How does a small protein hold on to a surface made of greasy side chains and exposed loop backbone, with charges along its rim? That was the problem posed by this site on a NIF system FeS cluster assembly NifU N-terminal domain-containing protein from Chloroflexota. Nobody measured binding here; every structure and outcome came from a predictive model.

The target sequence: MGVAAVFPKPLCSLTEASYNLRRHRRSYDNPLIAEFARHFGMPKFRIEVDEATRTIVSVEVERDAVCGSSRFVAQGLMGVSVDEAEERAGLLHHHYPCMAAMGVDDDYHDTLMHISGHITKEQVKEQIKPFLKIVYITPPGRVRRK

The starting binder, 87 residues long: QFPAGNFEYAFGMVVALAFLGKFDEAYELLKEAVRNRIRQEPQAKERFISDVKINARASFANIKEIKGGKEKLDALQAKVEAFLDSL

Modelled complex:
């Protein structure tokens, strides 16, 4: 008894202490669910890049989506340029037969499949971010110091 | 409002039950969820069955890498695939 119900939307938003996204994010404190979420939930990658060629040479999946999509994405990113990796991850996710619910979700105003794809892309981007070319553009009034 | 009983949540529970070593419960839940989904969308049956096989193989492989238990998980996977083949 006493098991708190946790219904992540999407399931790949689950971490050890929270679920859901944006303003719908919720915290939870359940050690049993947290132990599961160490291994299943929000994709967690470790990506190694050959700095000379700027290509991906290793992708380790530290946390997979429940459906297994992250290991599929990881395999498809091998040898891919850091400049193409984020878009490639989204395309790979789209082609994986994940059991995400289809249809527009009232809380996010988007499909859960589309939302889960964005999560995967963001997790890949965070790993390759140090190797991306950064173009600094500071238009008038963009950054405020009041 | 999206129903809480969609297949994605049921499958998540199947994987959680298998992770906890509750293999019989995982198997029974998977069967119920698969039958319910096929009843709802019979025209997508073959693609859905194929997709479930892919997801289950990946998820059970992940559990084996994390916790071991290869013998029990392989038995669960064989039961799941036999069930899916019977549909």
């Amino acid at each position: 008894m006493g098991v708190a119900a946790v219904f992540p939307k999407p399931l790949c938003s689950l971490t050890e202490a929270s679920y859901n996204l944006r303003r719908h994010r919720r915290s939870y404190d359940n050690p049993l669910i947290a132990e599961f979420a160490r291994h299943f939930g929000m994709p967690k990658f470790r990506i190694e890049v050959d700095e000379a060629t700027r290509t991906i040479v290793s992708v380790e999946v530290e946390r997979d989506a429940v459906c297994g999509s992250s290991r599929f994405v990881a395999q498809g990113l091998m040898g891919v340029s850091v400049d193409e990796a984020e878009e490639r991850a989204g395309l790979l996710h789209h082609h994986y037969p994940c059991m995400a619910a289809m249809g527009v979700d009232d809380d996010y105003h988007d499909t859960l499949m589309h939302i889960s794809g964005h999560i995967t892309k963001e997790q890949v981007k965070e790993q390759i971010k140090p190797f991306l070319k950064i173009v600094y553009i500071t238009p008038p009034g963009r950054v405020r110091r009041k | 409002q999206f129903p809480a009983g969609n297949f994605e949540y049921a499958f998540g529970m199947v994987v959680a039950l298998a992770f906890l070593g509750k293999f019989d419960e995982a198997y029974e839940l998977l069967k119920e969820a698969v039958r319910n989904r096929i009843r709802q969308e019979p025209q997508a049956k073959e693609r859905f069955i194929s997709d479930v096989k892919i997801n289950a193989r990946a998820s059970f492989a992940n559990i084996k890498e994390i916790k071991g238990g290869k013998e029990k998980l392989d038995a669960l996977q064989a039961k799941v695939e036999a069930f899916l083949d019977s549909l």

The binder met the target with helices 1 and 3. Each variant was built on the best design so far, the working design, and compared with it.

We begin with F2Y, K22R, Q43E and N62D. Of the old residues only Asn62, in helix 3, engaged the target, lying against Phe40 and hydrogen-bonding to Asp64 and Arg71. The model expected binding to hold, so the start was retained. Asp62 formed a salt bridge with the target's Arg71 but sat near its Asp64, and attraction may have cancelled repulsion.

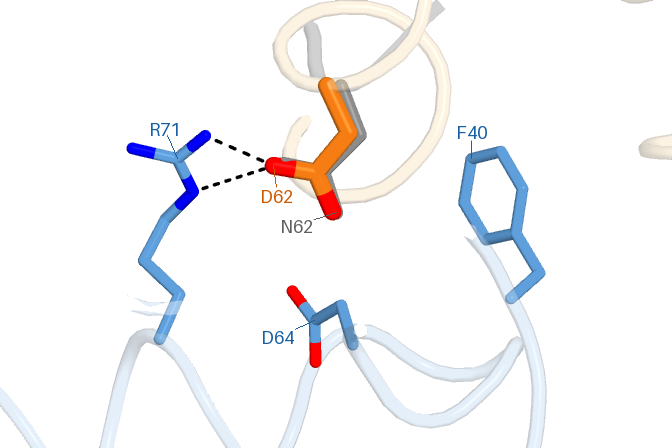
N62D beside the target's Phe40, Asp64 and Arg71, with the old side chain gray, the new one orange and target residues blue. Throughout, dashed lines are the polar contacts of just the one model drawn; the text goes by what most predictions agree on, which may be fewer bonds.

Next came E8K, N55F and A61V. Glu8, in helix 1, hydrogen-bonded to the target's backbone at Leu11 and Ala101, Asn55 did so at Pro97, and Ala61 grazed Arg71. Binding probably deteriorated. Phe55 spread across the target's Cys67, Tyr96, Pro97 and Met99, and Lys8 moved to Met99, but the added packing apparently could not repay the lost hydrogen bonds.

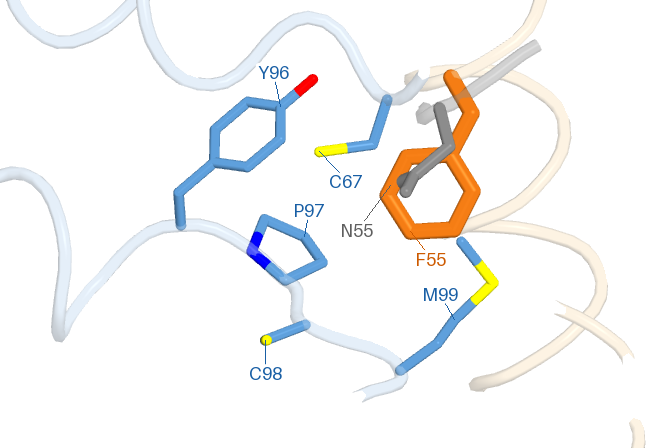
N55F with the target's Cys67, Tyr96, Pro97 and Met99.

Then F11Y, G12D, A16I and I66M. The binder's Phe11 rested on target Val66, Gly12 brushed Leu11, Ala16 met Phe36, and Ile66 lay against His39 and Phe40. The predicted interaction was neither stronger nor weaker. Tyr11 and Ile16 kept their partners, while Asp12 gained packing on target Leu11 and Met66 lost Phe40, perhaps an even trade.

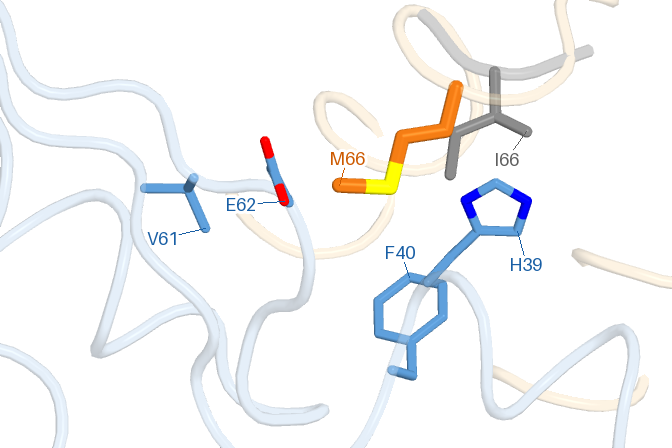
I66M near the target's His39 and Phe40.

Consider F2L, Y9I, I54V and A61S. Tyr9 touched the target's Phe7, Pro8 and Leu11, and Ile54 its Tyr96 and Pro97; the other positions made little or no contact. This was predicted to leave the binder essentially unchanged. Val54 kept both partners, while Ile9 retained only target Phe7, suggesting that the tyrosine's wider reach was dispensable.

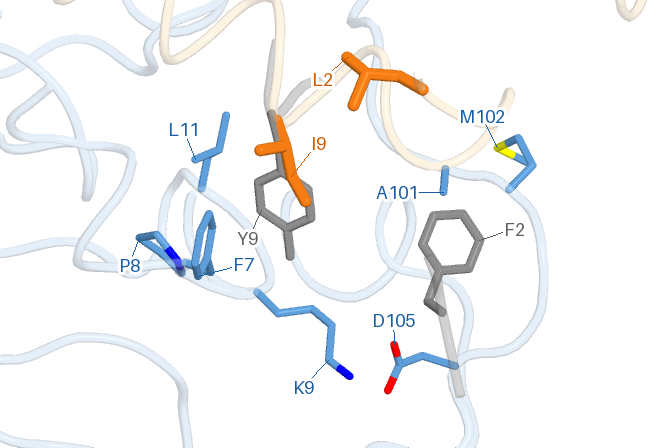
Y9I and F2L with the target's Phe7, Pro8 and Leu11.

In M13F with L20Q, Met13 had lacked a steady partner and Leu20 had leaned on target Leu32. The prediction was an improvement, and this became the working design. Phe13 reached the target's Val3 and Phe7, while Gln20 only skimmed Gly2. New hydrophobic contact plausibly helped, although neither mutation was tried alone.

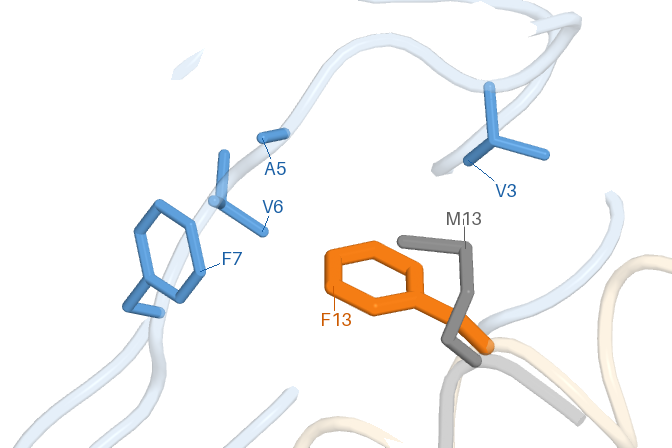
M13F beside the target's Val3 and Phe7.

Now E8Q, F19Y, D51H and S59L. Glu8 and Ser59 hydrogen-bonded to target backbone at Leu11 and Val66, Phe19 nestled among Glu35, Phe36, His39 and Phe40, and Asp51 touched Pro97 and Met99. The model expected binding to fall. Tyr19 added a hydrogen bond to target Glu35 and His51 kept Pro97, but Gln8 and Leu59 gave up their backbone bonds, a likely cost.

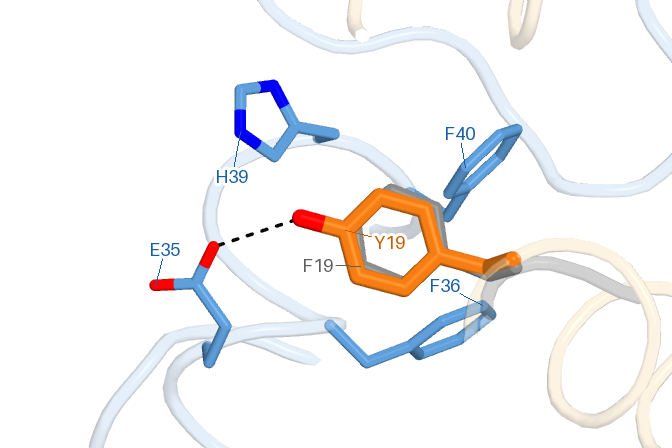
F19Y among the target's Glu35, Phe36, His39 and Phe40.

F48W, N62G, I63T and I66T all fell in helix 3. Phe48 touched target Met99, and the other residues surrounded Phe40, with Asn62 also bonding to Asp64 and Arg71. Binding probably deteriorated sharply. Trp48 lost contact, and the smaller residues largely uncovered target Phe40. Glycine and threonine may also have destabilized the helix.

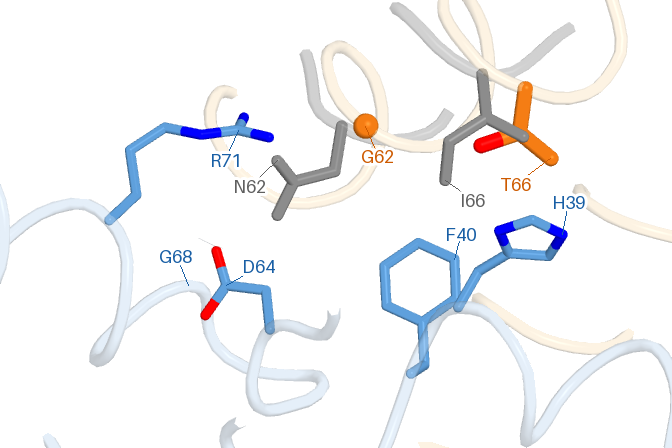
N62G and I66T near the target's His39, Phe40, Asp64 and Arg71.

Take F2A, A16L and I66V. Phe2 had no steady contact, Ala16 met target Phe36, and Ile66 spanned His39 and Phe40. The modelled interaction grew stronger, and all three were carried forward. Ala2 brushed target Phe7 and the binder's Val66 kept only His39. Leu16 may have covered Phe36 better than alanine had, though its share is unknown.

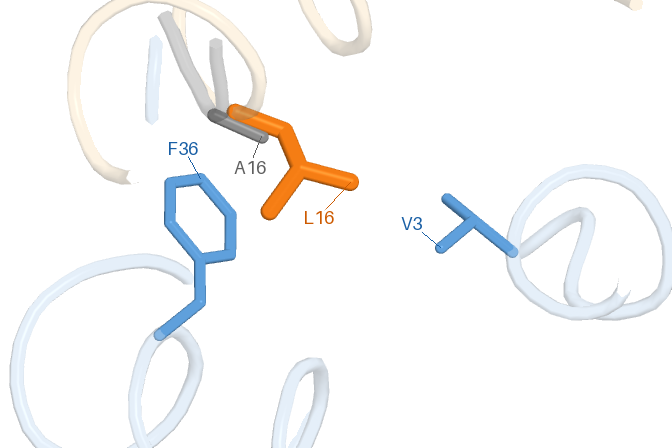
A16L with the target's Val3 and Phe36.

Then came E8Y, L16A, D51W and I54E. Glu8 lay against the target's Leu11, Met99 and Ala100, Leu16 against Phe36, and Asp51 and Ile54 against Pro97, with Ile54 also on Tyr96. This was predicted to make a much poorer binder. Tyr8 and Trp51 both gained contacts, but Glu54 nearly left the target. A charge facing nonpolar rings and a shrunken position 16 could both have hurt.

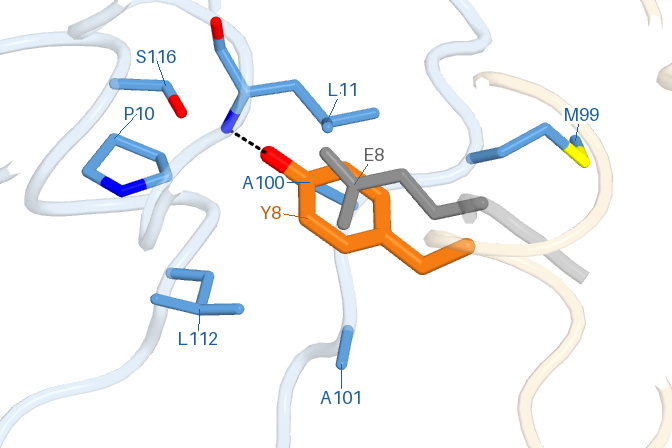
E8Y among the target's Pro10, Leu11, Met99, Ala100 and Leu112.

With A2R, F7I and F11N, the binder's Ala2 had grazed target Phe7, its own Phe7 had rested on Met99, and its Phe11 on Val66. The prediction was a step backward. Arg2 found no partner, Ile7 stayed on target Met99, and Asn11 left Val66 for Met99. Removing aromatic rings likely thinned the hydrophobic cover.

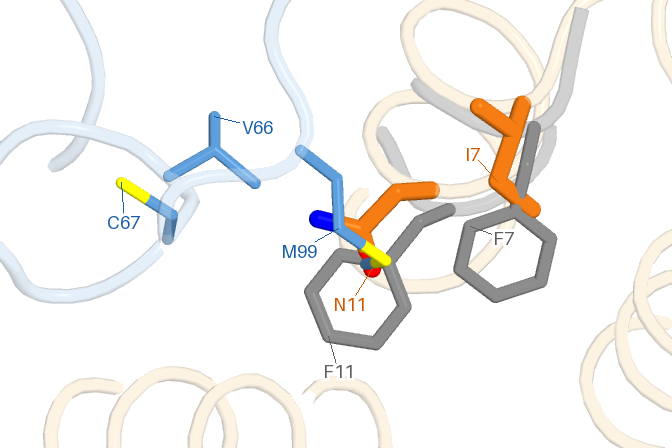
F11N and F7I near the target's Val66, Cys67 and Met99.

Next were F11Y, N36H, N62D and V66I. Phe11 touched target Val66, Asn36 touched nothing steadily, Asn62 bonded to Asp64 and Arg71, and the binder's Val66 met His39. The model expected binding to rise, and this became the working design. Tyr11 kept its partner, Asp62 paired with target Arg71, and the restored Ile66 regained Phe40. F11Y and N62D had each appeared in neutral variants, so the benefit may have depended on the combination.

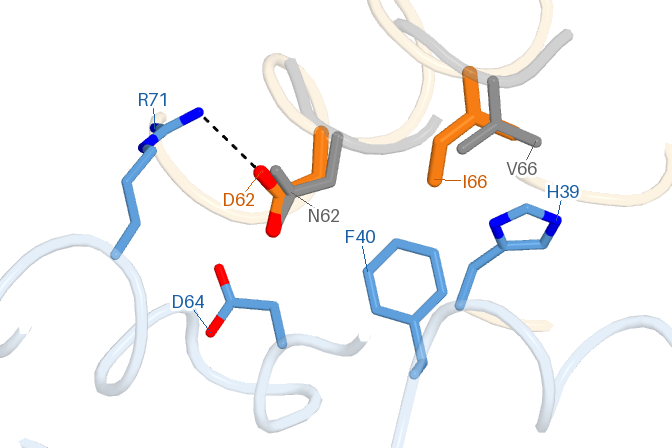
N62D and V66I with the target's His39, Phe40, Asp64 and Arg71.

S59M and I63Y replaced the serine bonded to target Val66 and an isoleucine lying on Phe40. Binding probably worsened. Met59, like leucine earlier, lost the hydrogen bond and found no substitute. Tyr63 still met target Phe40 but may have crowded the binder's Phe19, which lost that contact.

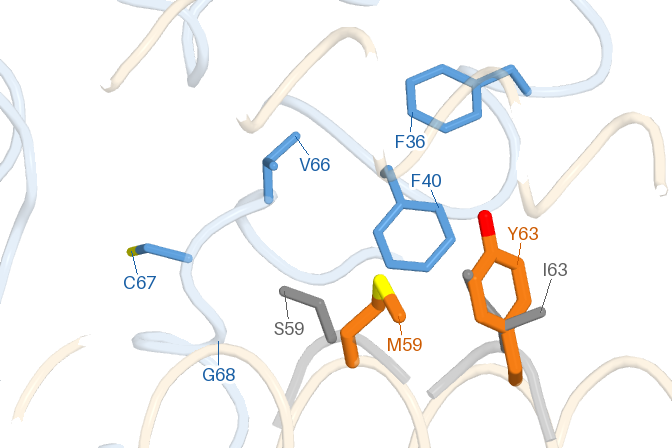
S59M and I63Y near the target's Phe36, Phe40 and Val66.

L16N and F19Y changed neighbours on the target's Phe36, with Phe19 also touching Glu35, His39 and Phe40. The computed interaction stayed about as strong. Asn16 remained on Phe36 and Tyr19 again bonded to Glu35. Either both were tolerated, or the new bond offset a less greasy position 16.

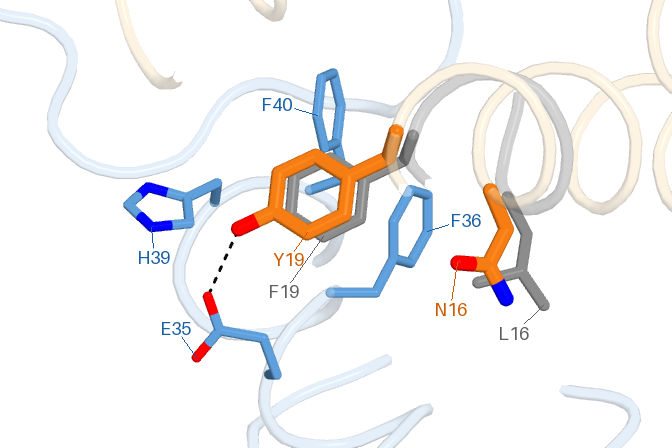
F19Y and L16N beside the target's Glu35, Phe36, His39 and Phe40.

In I63V with K64A, Ile63 had packed against target Phe40, while Lys64 had no steady partner. The binder was predicted to be no better or worse. Val63 kept the contact and Ala64 made none, so a smaller branched hydrophobe seemed sufficient at 63.

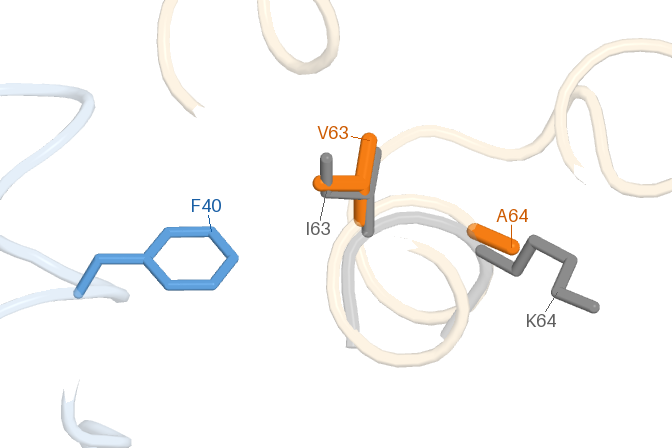
I63V and K64A with the target's Phe40.

Now V15R, L16A, D51E and A61V. Val15 sat among the target's Phe36, Phe40 and Val66, Leu16 met Phe36, Asp51 met Pro97, and Ala61 skimmed Arg71. The prediction was a large setback. The model could not place the binder with confidence, so no new contacts could be read. A long, charged arginine in valine's nonpolar niche was the likeliest cause, though it was never isolated.

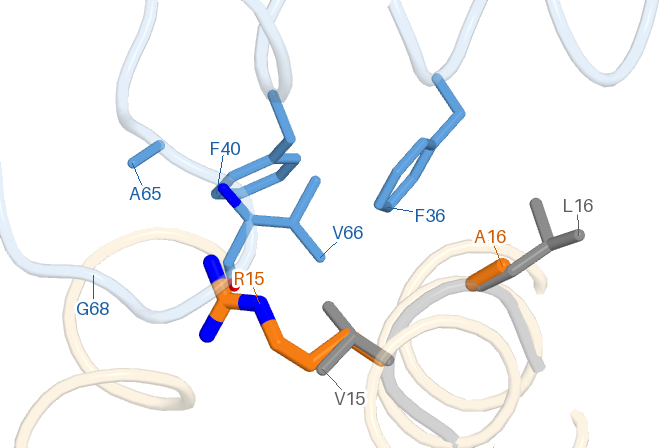
V15R and L16A near the target's Phe36, Phe40 and Val66.

For F7Y, L16A and A75E, the old residues touched target Met99, target Phe36 and nothing, respectively. The model expected binding to drop. Tyr7 and Ala16 kept their partners and Glu75 stayed clear, so the contacts explained little. Still, every variant that restored Ala16 had fared worse, hinting that size mattered there.

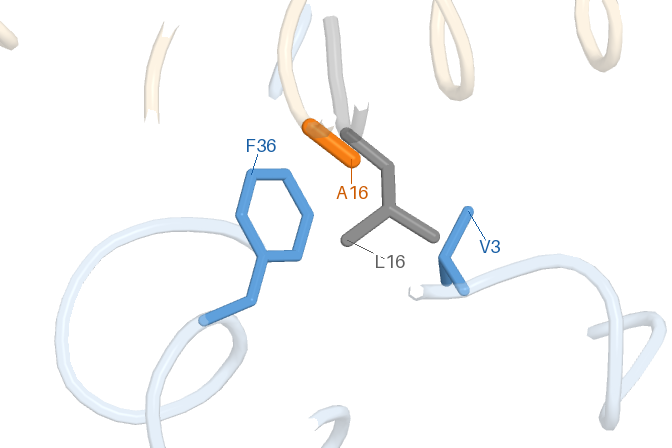
L16A with the target's Val3 and Phe36.

Then F13I, F19V and D62A. Phe13 by now only brushed target Phe7, Phe19 filled its niche by Phe36, and Asp62 paired with Arg71. Binding probably declined. Ile13 made no steady contact, Val19 lost the target's Glu35 and His39, and Ala62 lost the salt bridge; any of these could have contributed.

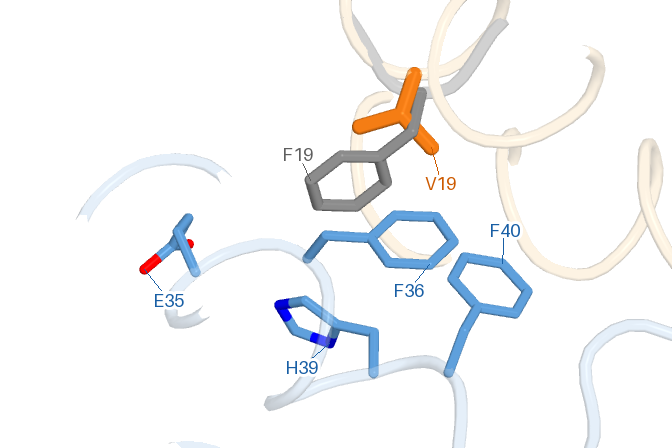
F19V among the target's Glu35, Phe36, His39 and Phe40.

E8M and A61Y replaced a glutamate that touched the target's Leu11 and Ala100 and bonded to Ala101, and an alanine grazing Arg71. The predicted interaction was about level. Met8 lost the hydrogen bond but reached target Leu112, and Tyr61 lay against Arg71, so packing may have compensated.

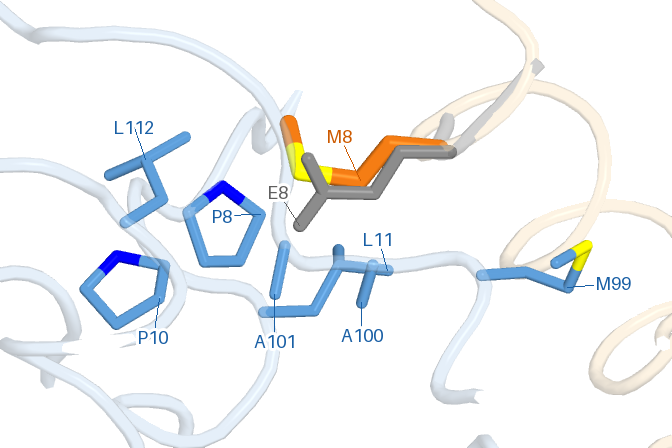
E8M with the target's Leu11, Ala100, Ala101 and Leu112.

The best design overall was therefore the one made with F11Y, N36H, N62D and V66I. It also carried F2A, M13F, A16L and L20Q, and was predicted to bind far better than the start, with a confidently modelled interface.

Its sequence: QAPAGNFEYAYGFVVLLAFQGKFDEAYELLKEAVRHRIRQEPQAKERFISDVKINARASFADIKEIKGGKEKLDALQAKVEAFLDSL

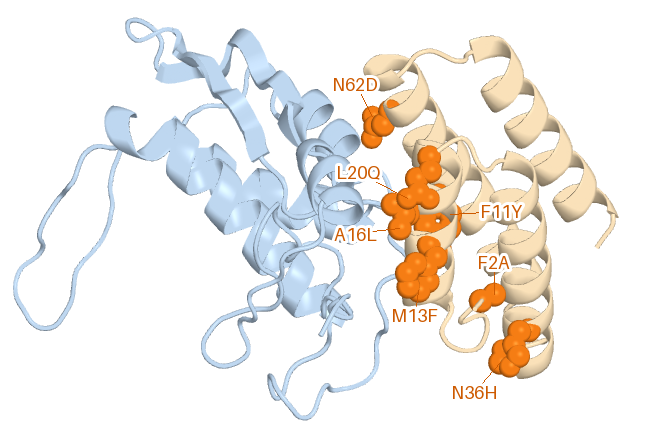
The whole final complex, with the target pale blue, the binder pale orange and side chains that differ from the start as orange spheres.

So what did this target want? Since mutations always came in groups, each preference is an inference. The predictions favored hydrophobic cover for the target's Phe36, Phe40 and Val66: on the binder, valine at 15, something larger than alanine at 16, aromatic rings at 11 and 19, and branched hydrophobes at 63 and 66. They also favored phenylalanine at binder positions 7 and 13, and isoleucine or valine at 54, facing the target's Tyr96 and Pro97.

Around that core, the predictions favored the binder's Ser59 and Asn55 for bonding to loop backbone, Asp51 beside target Pro97, aspartate or asparagine at 62 facing Arg71, and glutamate or methionine at 8. They argued against charge at 15 or 54, shrinking the side chains around target Phe40 all at once, and trading the hydrogen bonds at 55 and 59 for bulk.